# Substitutions in a nanobody against a MobA-like NTP transferase

Target, a bacterial MobA-like NTP transferase domain-containing protein: MKALLLAAGKGTRISRYLGGNPKCTVNIGDEILIRYTVSLLKKKGINDIGIVLGYQDDVIKEVLSDEKAINFFYNPFYEITNSLASAWFARDFIDDDMLIMNADVFLEEALLDDILNCKISPVLFSDETRKEEADFKLFYKDGLLIDYGKELEVEKTTGEYIGVVTFNKSFVETFKTNMCKMIREKKYSMWWENILYELIGKQDINVQNIENRFWAEVDYIEDYERILKFRKYNINYNIAIEKKK

Starting nanobody: QVQLVESGGGSVQAGGSLRLSCAASGYTFLINSMGWFRQAPGKEREGVAALTVRGGSTYYADSVKGRFTVSLDNAKNTVYLQMNSLKPEDTALYYCAANHFEIAFFSTEEFAAYWGQGTQVTVSA

Predicted structure:
Amino acid sequence: MKALLLAAGKGTRISRYLGGNPKCTVNIGDEILIRYTVSLLKKKGINDIGIVLGYQDDVIKEVLSDEKAINFFYNPFYEITNSLASAWFARDFIDDDMLIMNADVFLEEALLDDILNCKISPVLFSDETRKEEADFKLFYKDGLLIDYGKELEVEKTTGEYIGVVTFNKSFVETFKTNMCKMIREKKYSMWWENILYELIGKQDINVQNIENRFWAEVDYIEDYERILKFRKYNINYNIAIEKKK
Amino acid sequence: QVQLVESGGGSVQAGGSLRLSCAASGYTFLINSMGWFRQAPGKEREGVAALTVRGGSTYYADSVKGRFTVSLDNAKNTVYLQMNSLKPEDTALYYCAANHFEIAFFSTEEFAAYWGQGTQVTVSA
Repeated sequence: MKALLLAAGKGTRISRYLGGNPKCTVNIGDEILIRYTVSLLKKKGINDIGIVLGYQDDVIKEVLSDEKAINFFYNPFYEITNSLASAWFARDFIDDDMLIMNADVFLEEALLDDILNCKISPVLFSDETRKEEADFKLFYKDGLLIDYGKELEVEKTTGEYIGVVTFNKSFVETFKTNMCKMIREKKYSMWWENILYELIGKQDINVQNIENRFWAEVDYIEDYERILKFRKYNINYNIAIEKKK
Repeated sequence: QVQLVESGGGSVQAGGSLRLSCAASGYTFLINSMGWFRQAPGKEREGVAALTVRGGSTYYADSVKGRFTVSLDNAKNTVYLQMNSLKPEDTALYYCAANHFEIAFFSTEEFAAYWGQGTQVTVSA
């Protein structure tokens, strides 16, 4: 299985506080997010790792400078395109069983284990505990995707998309054919996930619930705080609380 | 990795001065704020002073305003805390802290991504 991390994006709600550094370079307690993700993938036996760069590519390369065997791809048009175009620059890497994810997402180890053990293909991963607070919403029944989007009504929301997709090698031709078609149609502003969304009603697109596993996208300082709390960064905080007693 | 190393702690009489230094190494280009926390015996760790690396904005706790000055030498990746008119109440273990965020105020230690080991400051009456 190969993993592809999409790290080309610029501009988020937290970016103004990062002094121009990419979101995936924040420290999540004891490690930088992108380094944590790469190390975790390698720990799970995924050694073929691609990263699509764009915004501040030198920063990401520097924090990964001691990591061996990383395939870097570059979207030079990251200011005027979205993640579909980024995925296209890595199209020749997409030739095996794939895990494709956004680089600004934190996954706990047990969640990655569940993702890698999932036998369904293609599959998006969803958090059913998040509906009213969900950003990117999914509507699905019996594990099959029906509708999607940020504007989806809460009553039609089954869960929040976590920014991770897997598929087996047999889906690669369909994925790349649809991706290249969308690029020829000049859909440069679309997300890479739209490659799957355009197949709704044409073939089954699976959705798997993450069953109370922890994940977070780094968009607000509050998201960063949630990650630190989960990773037991509060060990020192808990010590201070005990000393107050 | 980012590493922070404090120096310049020691003992001084009340009314005296000390200058603390904190040298950053490793991925220093990720640091957008630096500052100082302190912990007195039996008390919680508290923010003392901080600055933003690019904007140069500063923060001071009310208890140190007008006595302490935080400054940065970008060429050396070193933040300084000049402590003047020291009081016995300033006795504490002083920690250097840094973060990825361009925020001069460390409202809680939760925002600090990197910590030094601490340097002791003792002010005798």

On the target, helical residues Ile14, Tyr17, Leu18, Ile221 and Tyr224 formed a hydrophobic patch for CDR3, beside a loop carrying Val26 and Asn27. CDR1 covered target Ile32, Val59 and Val63, and CDR2 reached target Gly19.

All structures and effects here were predicted, and none was measured. Numbering is sequential along each chain, not an antibody scheme. Substituted residues are always the nanobody's, and their contact partners the target's.

## CDR3 and the Asn27 loop

The first mutant combined His100Gln, Ser107Pro, Glu110Ile and Ala112Ile. His100 had rested against Val26 and Asn27, hydrogen-bonding to the latter's backbone. Glu110 had grazed Leu228 and Asn234, and the others lacked stable contacts. Computed binding went up, making this the parent sequence. Gln100 kept the histidine's contacts and added a hydrogen bond to Tyr224, while Ile110 brushed Tyr224, Glu225 and Leu228. The new bond may have helped, as may removing an acid near target Glu225.

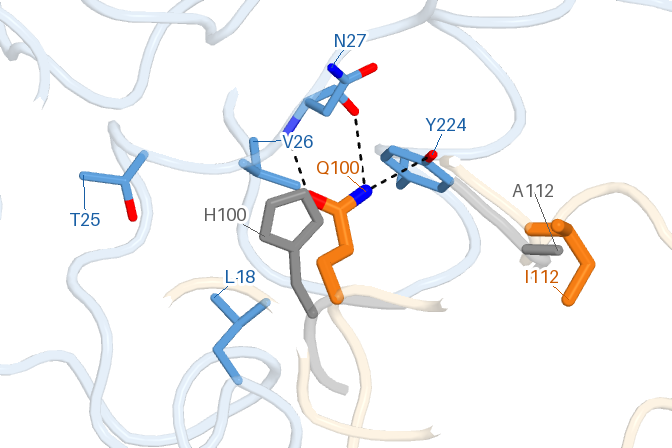
His100Gln and Ala112Ile near target Val26, Asn27 and Tyr224, with old side chains gray, new ones orange and target residues blue. Here and below, any dashes link polar atoms that lie close in one sampled model; a bond that most other predictions lack is treated as absent in the text.

Thr52Ser in CDR2 and Ala104Glu in CDR3 changed residues with no lasting contacts. The pair was predicted to be beneficial and was carried forward. Ser52 stayed off the target and Glu104 only skimmed Tyr17, so the contacts hardly explained the gain.

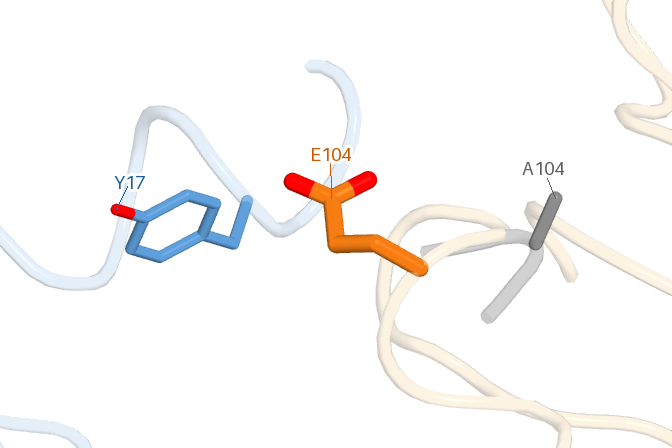
Ala104Glu beside target Tyr17.

Next, the reversions Ser52Thr and Gln100His accompanied Glu102Pro and Phe111Tyr. In the parent sequence, Gln100 hydrogen-bonded to the Thr25 and Asn27 backbones, Glu102 paired backbone to backbone with Tyr17, and Phe111 lay against Ile221, Tyr224 and Glu225. Computed binding went down. Tyr111 gained a hydrogen bond to Glu225, but those at 100 and 102 disappeared, as did one from nanobody Tyr114 to Asn27. Proline has no amide hydrogen to donate, which could explain the broken pairing.

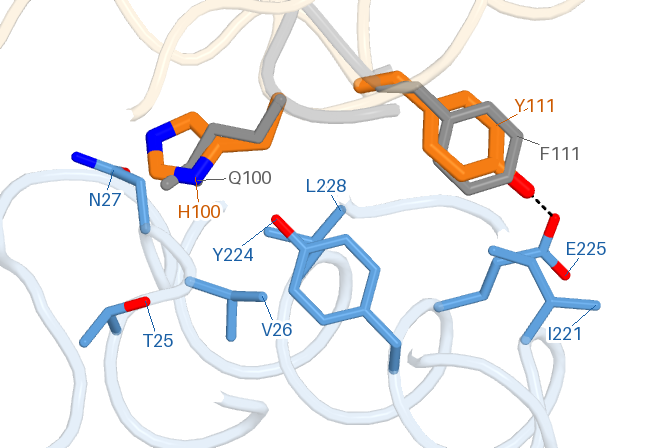
Gln100His and Phe111Tyr with target Thr25, Asn27, Tyr224 and Glu225.

## The hydrophobic patch and its rim

Thr108Asn altered a noncontacting residue, and Ile110Glu replaced a side chain that by now leaned on Leu228 and Lys229. Together they gave a large predicted loss, with no reliable binding pose. An acid probably suited this helix poorly, although the starting nanobody had docked with Glu110, so Asn108 may have contributed.

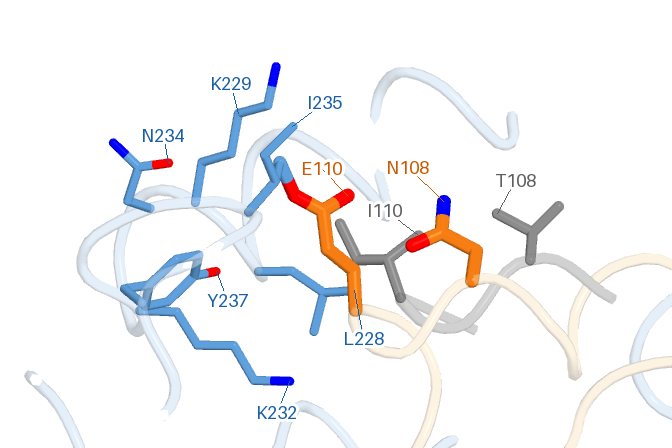
Ile110Glu and Thr108Asn near target Leu228, Lys229 and Lys232.

Leu30Tyr and Asn32Lys in CDR1 came with Phe101Trp and Phe111Lys. Leu30 had touched Asn21 and Ile32, and Asn32 had hydrogen-bonded to the Leu18 backbone. Phe101 had spanned the hydrophobic patch, sharing Ile221 and Tyr224 with Phe111. Computed binding fell sharply, and the nanobody could not be placed with confidence. Crowding by larger rings and charge on a nonpolar surface were plausible causes.

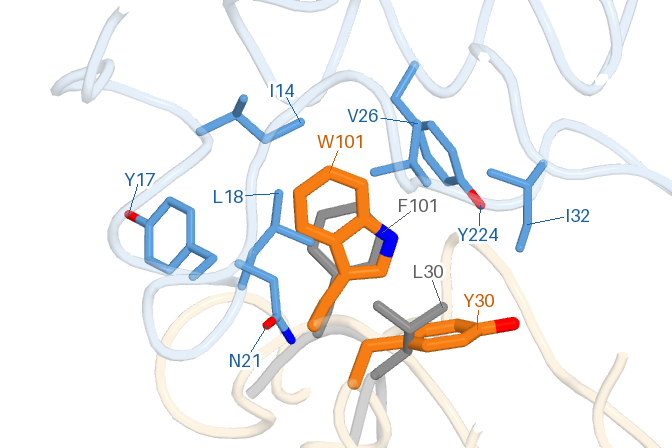
Phe101Trp and Leu30Tyr laid onto the parent's pose, near target Tyr17, Leu18, Ile32 and Tyr224.

Arg54Tyr and Phe105Met replaced an arginine that just reached Gly19 and a ring lying on Tyr17 and Ile221. They were predicted to impair binding. Tyr54 found no steady partner, Met105 kept the ring's neighbors, and nanobody Phe29 lost its backbone hydrogen bond to Asn21. Flexible methionine may have covered the patch less well.

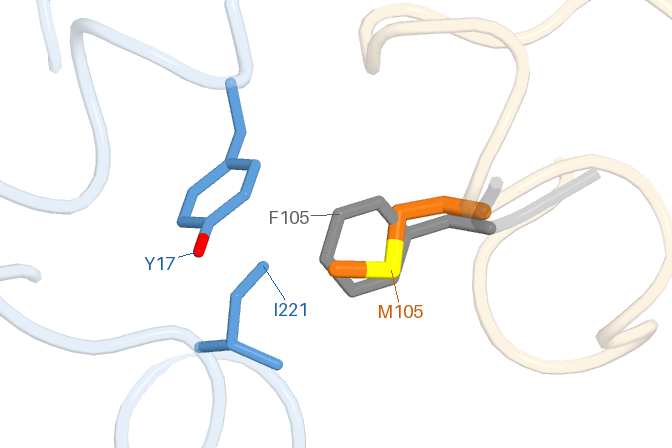
Phe105Met with target Tyr17 and Ile221.

Gly55Asp, Gly56Asp and Asn99Ser, all at noncontacting positions, were joined by Glu102Leu, where glutamate had lain against Tyr17. The predicted gain was large, and all four entered the parent sequence. Leu102 preserved the backbone pairing and offered Tyr17 a nonpolar side chain, probably a better match for its ring. Nanobody Leu30 now reached Thr25 and Arg54 hydrogen-bonded to the Gly19 backbone, although Phe29's bond to Asn21 and Ile110's contact with Lys229 were lost. The other new residues stayed off the target but could have reshaped the loops.

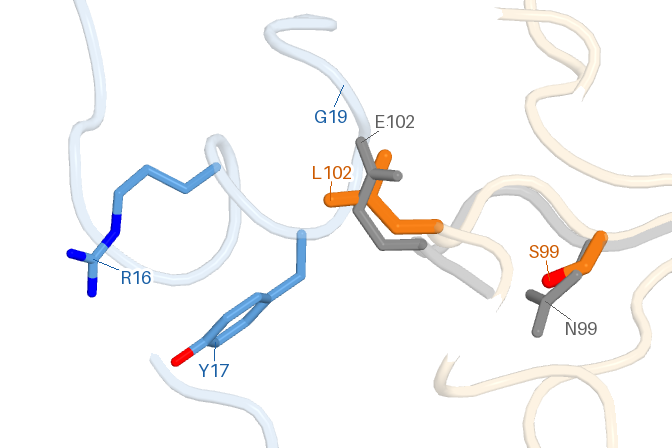
Glu102Leu and Asn99Ser near target Arg16, Tyr17 and Gly19.

## CDR1 and the Ile32 surface

Another mutant carried Tyr27Ile, Leu30Arg, Phe105Tyr and Tyr114Phe. Tyr27 had sat against Ile32, Arg35 and Val63, hydrogen-bonding to Arg35 and the Val63 backbone. Leu30 had touched Thr25 and Ile32, Phe105 had bridged Tyr17 and Ile221, and Tyr114 had bonded to Asn27. Computed binding dropped steeply. Ile27 disengaged, Arg30 shifted to Asn21 and Phe114, lacking a hydroxyl, merely grazed Asn27. These losses apparently outweighed Tyr105's added contact with Ile241.

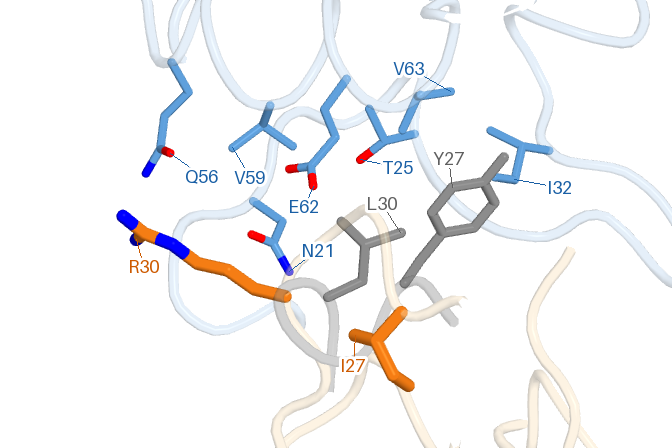
Leu30Arg and Tyr27Ile near target Asn21, Thr25, Ile32 and Val63.

Leu30Ile and Leu102Phe exchanged one leucine facing Thr25 and Ile32 and another facing Tyr17. The combination was predicted to be strongly deleterious. Ile30 held Ile32 but lost Thr25, while Phe102 kept its Tyr17 interactions and added Gly19. Beta-branching may have fitted poorly at 30, but such modest changes did not explain the size of the loss.

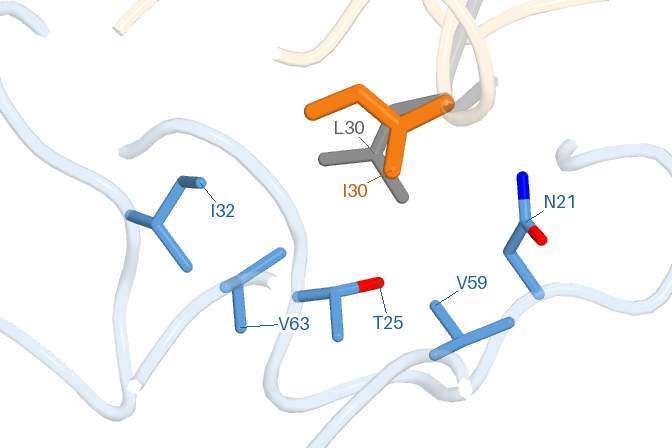
Leu30Ile with target Thr25 and Ile32.

Leu102Phe was then paired with Tyr27His, at the ring spanning Ile32, Arg35 and Val63. A predicted loss followed. His27 touched only Val63, without hydrogen bonds, and nanobody Leu30 left Thr25 and Ile32. Histidine was probably too short to replace tyrosine, although Phe102, again reaching Gly19, could have contributed in both mutants.

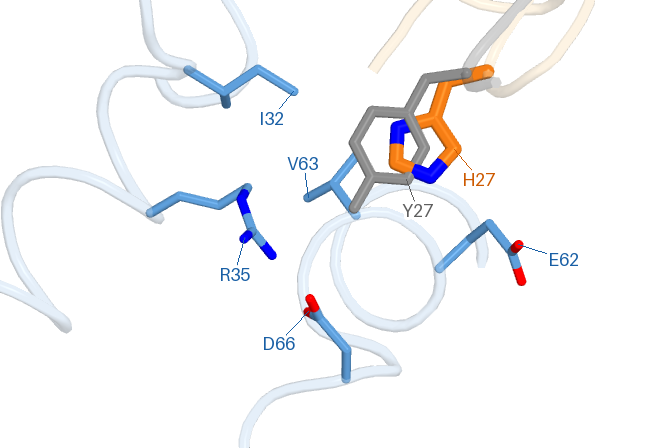
Tyr27His near target Ile32, Arg35 and Val63.

## The Tyr17 and Tyr224 helices

Asn32Ser, Arg54Ser, Phe105Tyr and Ile110Trp were tested together. Asn32 and Arg54 had bonded to the Leu18 and Gly19 backbones, Phe105 had touched Tyr17 and Ile221, and Ile110 had met Glu225 and Leu228. Computed binding went down. Both serines lost the hydrogen bonds, presumably for lack of reach. Tyr105 kept the same partners, and Trp110 spread across Leu228, Lys229 and Lys232 without making up the difference.

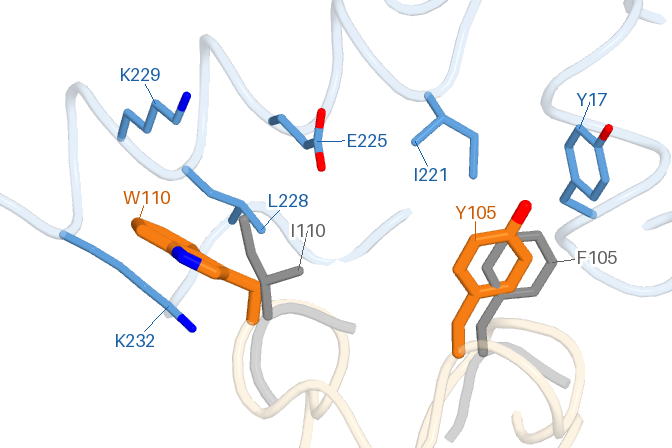
Ile110Trp and Phe105Tyr with target Tyr17, Ile221, Leu228 and Lys232.

Leu30Phe and Phe101Tyr enlarged the leucine on Thr25 and Ile32 and the ring at the center of the hydrophobic patch. They were predicted to impair binding severely. Tyr101 lost Ile221 and Tyr224, suggesting that its hydroxyl was poorly accommodated. Phe30 traded Thr25 for Val63 and gained a backbone bond to Asn21, while nanobody Tyr27 lost Ile32, perhaps through crowding.

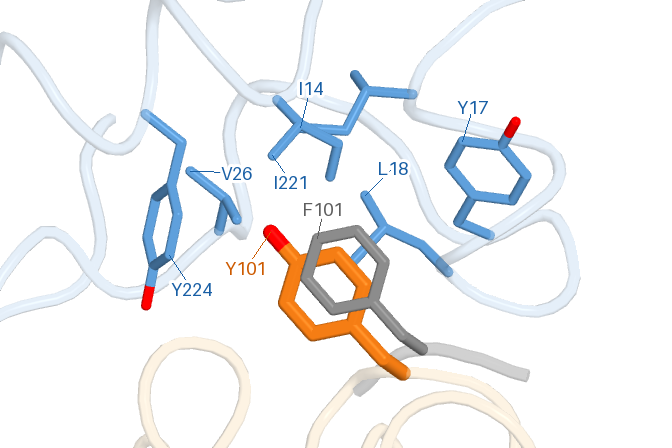
Phe101Tyr among target Ile14, Tyr17, Leu18, Ile221 and Tyr224.

Leu102Asp and Ile110Glu placed acids where leucine had met Tyr17 and isoleucine had met Glu225 and Leu228. The result was a predicted loss. Asp102 retained the Tyr17 interactions, but Glu110 gave up its packing and sat near Glu225. Charge repulsion was a likely contributor, consistent with the earlier mutants that exchanged these residues at 110.

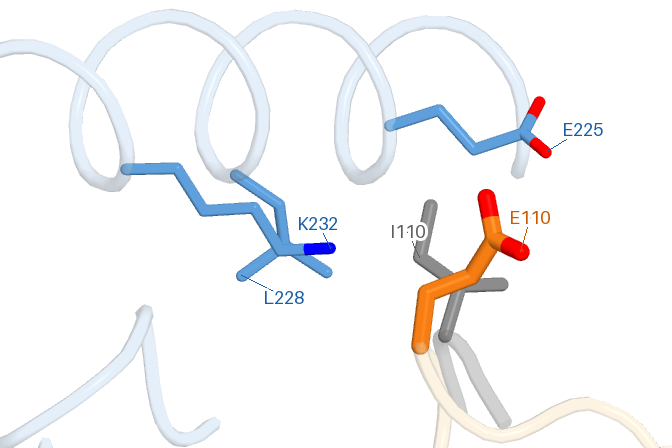
Ile110Glu near target Glu225, Leu228 and Lys232.

Gln100Tyr, Phe101Leu, Leu102Met and Phe111Trp changed the glutamine bonded to Thr25 and Asn27 and three residues on the hydrophobic patch. Computed binding decreased greatly. Tyr100 lost those hydrogen bonds, and the smaller Leu101 no longer reached Ile14 or Leu18. Nanobody Tyr27 and Arg54 also lost their bonds to the target backbone. Met102 added Gly19 and Trp111 added Glu225 and Leu228, but contacts at the rim seemingly could not replace central ones.

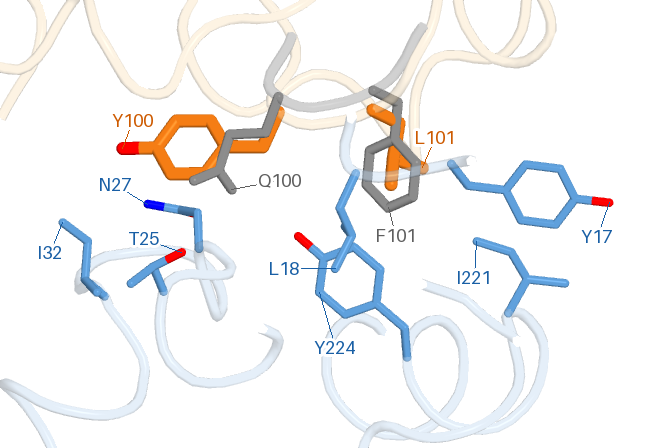
Gln100Tyr and Phe101Leu with target Tyr17, Leu18, Thr25 and Asn27.

## Around target Asn27 and Ile32

Leu30Lys and Tyr114Phe replaced the leucine on Thr25 and Ile32 and the tyrosine bonded to Asn27. The predicted loss was large. Lys30 made only a backbone bond to Asn21, Phe114 lost steady contact, and nanobody Tyr27 came away from Val63. As with Arg30, charge probably suited this surface poorly, but both mutants also carried Phe114, so the effects could not be separated.

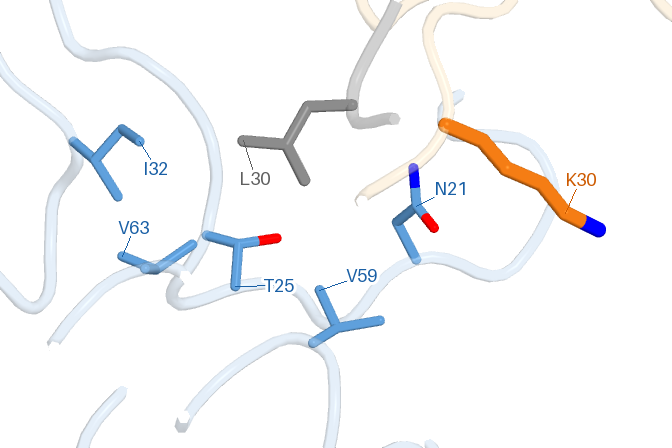
Leu30Lys near target Asn21, Thr25 and Ile32.

Tyr27Lys, Phe101Arg, Leu102Gly and Tyr114Trp changed the residues facing the Ile32 surface, the hydrophobic patch, Tyr17 and Asn27, respectively. This mutant was predicted to be highly deleterious, and no dependable pose emerged. Replacing rings with flexible cations, and leucine with glycine, probably removed too much nonpolar packing.

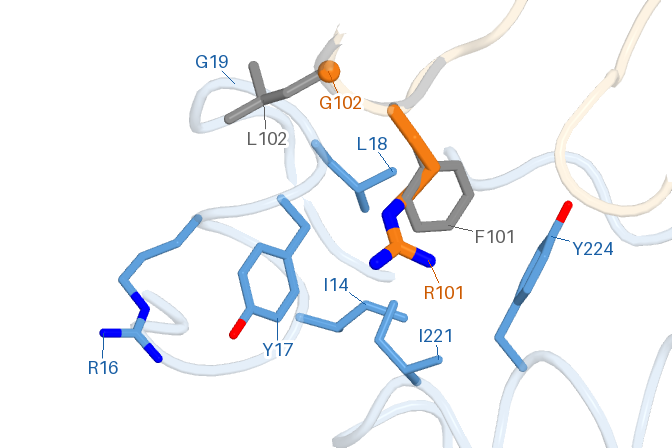
Phe101Arg and Leu102Gly laid onto the parent's pose, near target Ile14, Tyr17, Leu18 and Tyr224.

## The whole interface

The best design carried Thr52Ser, Gly55Asp, Gly56Asp, Asn99Ser, His100Gln, Glu102Leu, Ala104Glu, Ser107Pro, Glu110Ile and Ala112Ile. Its computed binding was far above that of the starting nanobody, and its interface was confidently modelled.

Its sequence: QVQLVESGGGSVQAGGSLRLSCAASGYTFLINSMGWFRQAPGKEREGVAALSVRDDSTYYADSVKGRFTVSLDNAKNTVYLQMNSLKPEDTALYYCAASQFLIEFFPTEIFIAYWGQGTQVTVSA

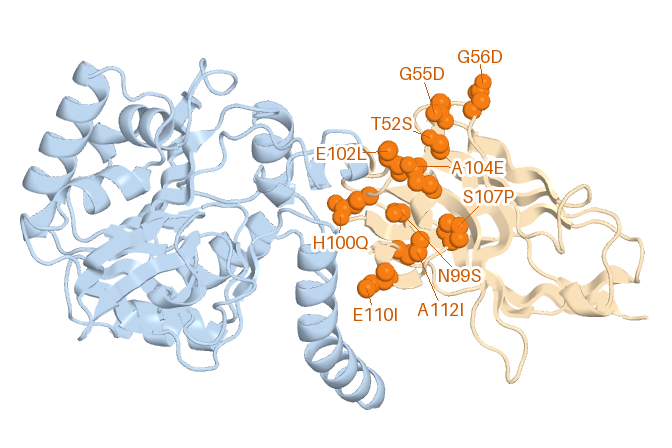
The final complex, with the target pale blue, the nanobody pale orange and substituted side chains as orange spheres.

Every mutant combined substitutions, so preferences at single positions remained inferences. On the target's hydrophobic patch, the predictions favored phenylalanines at nanobody positions 101, 105 and 111. Beside them, they favored leucine at 102, with its backbone paired to Tyr17, and isoleucine at 110. On the Ile32 surface they favored Tyr27 and Leu30, alongside Phe29, which was never varied. Among polar residues they favored those able to reach the target backbone (Asn32, Arg54 and Gln100), plus Tyr114 for its bond to Asn27.

The predictions disfavored mutants with an acid at 110, proline at 102, or positive charge at 27, 30, 101 or 111. Even conservative replacements of nanobody Leu30, Phe101 or Tyr114 appeared only in mutants with lower computed binding.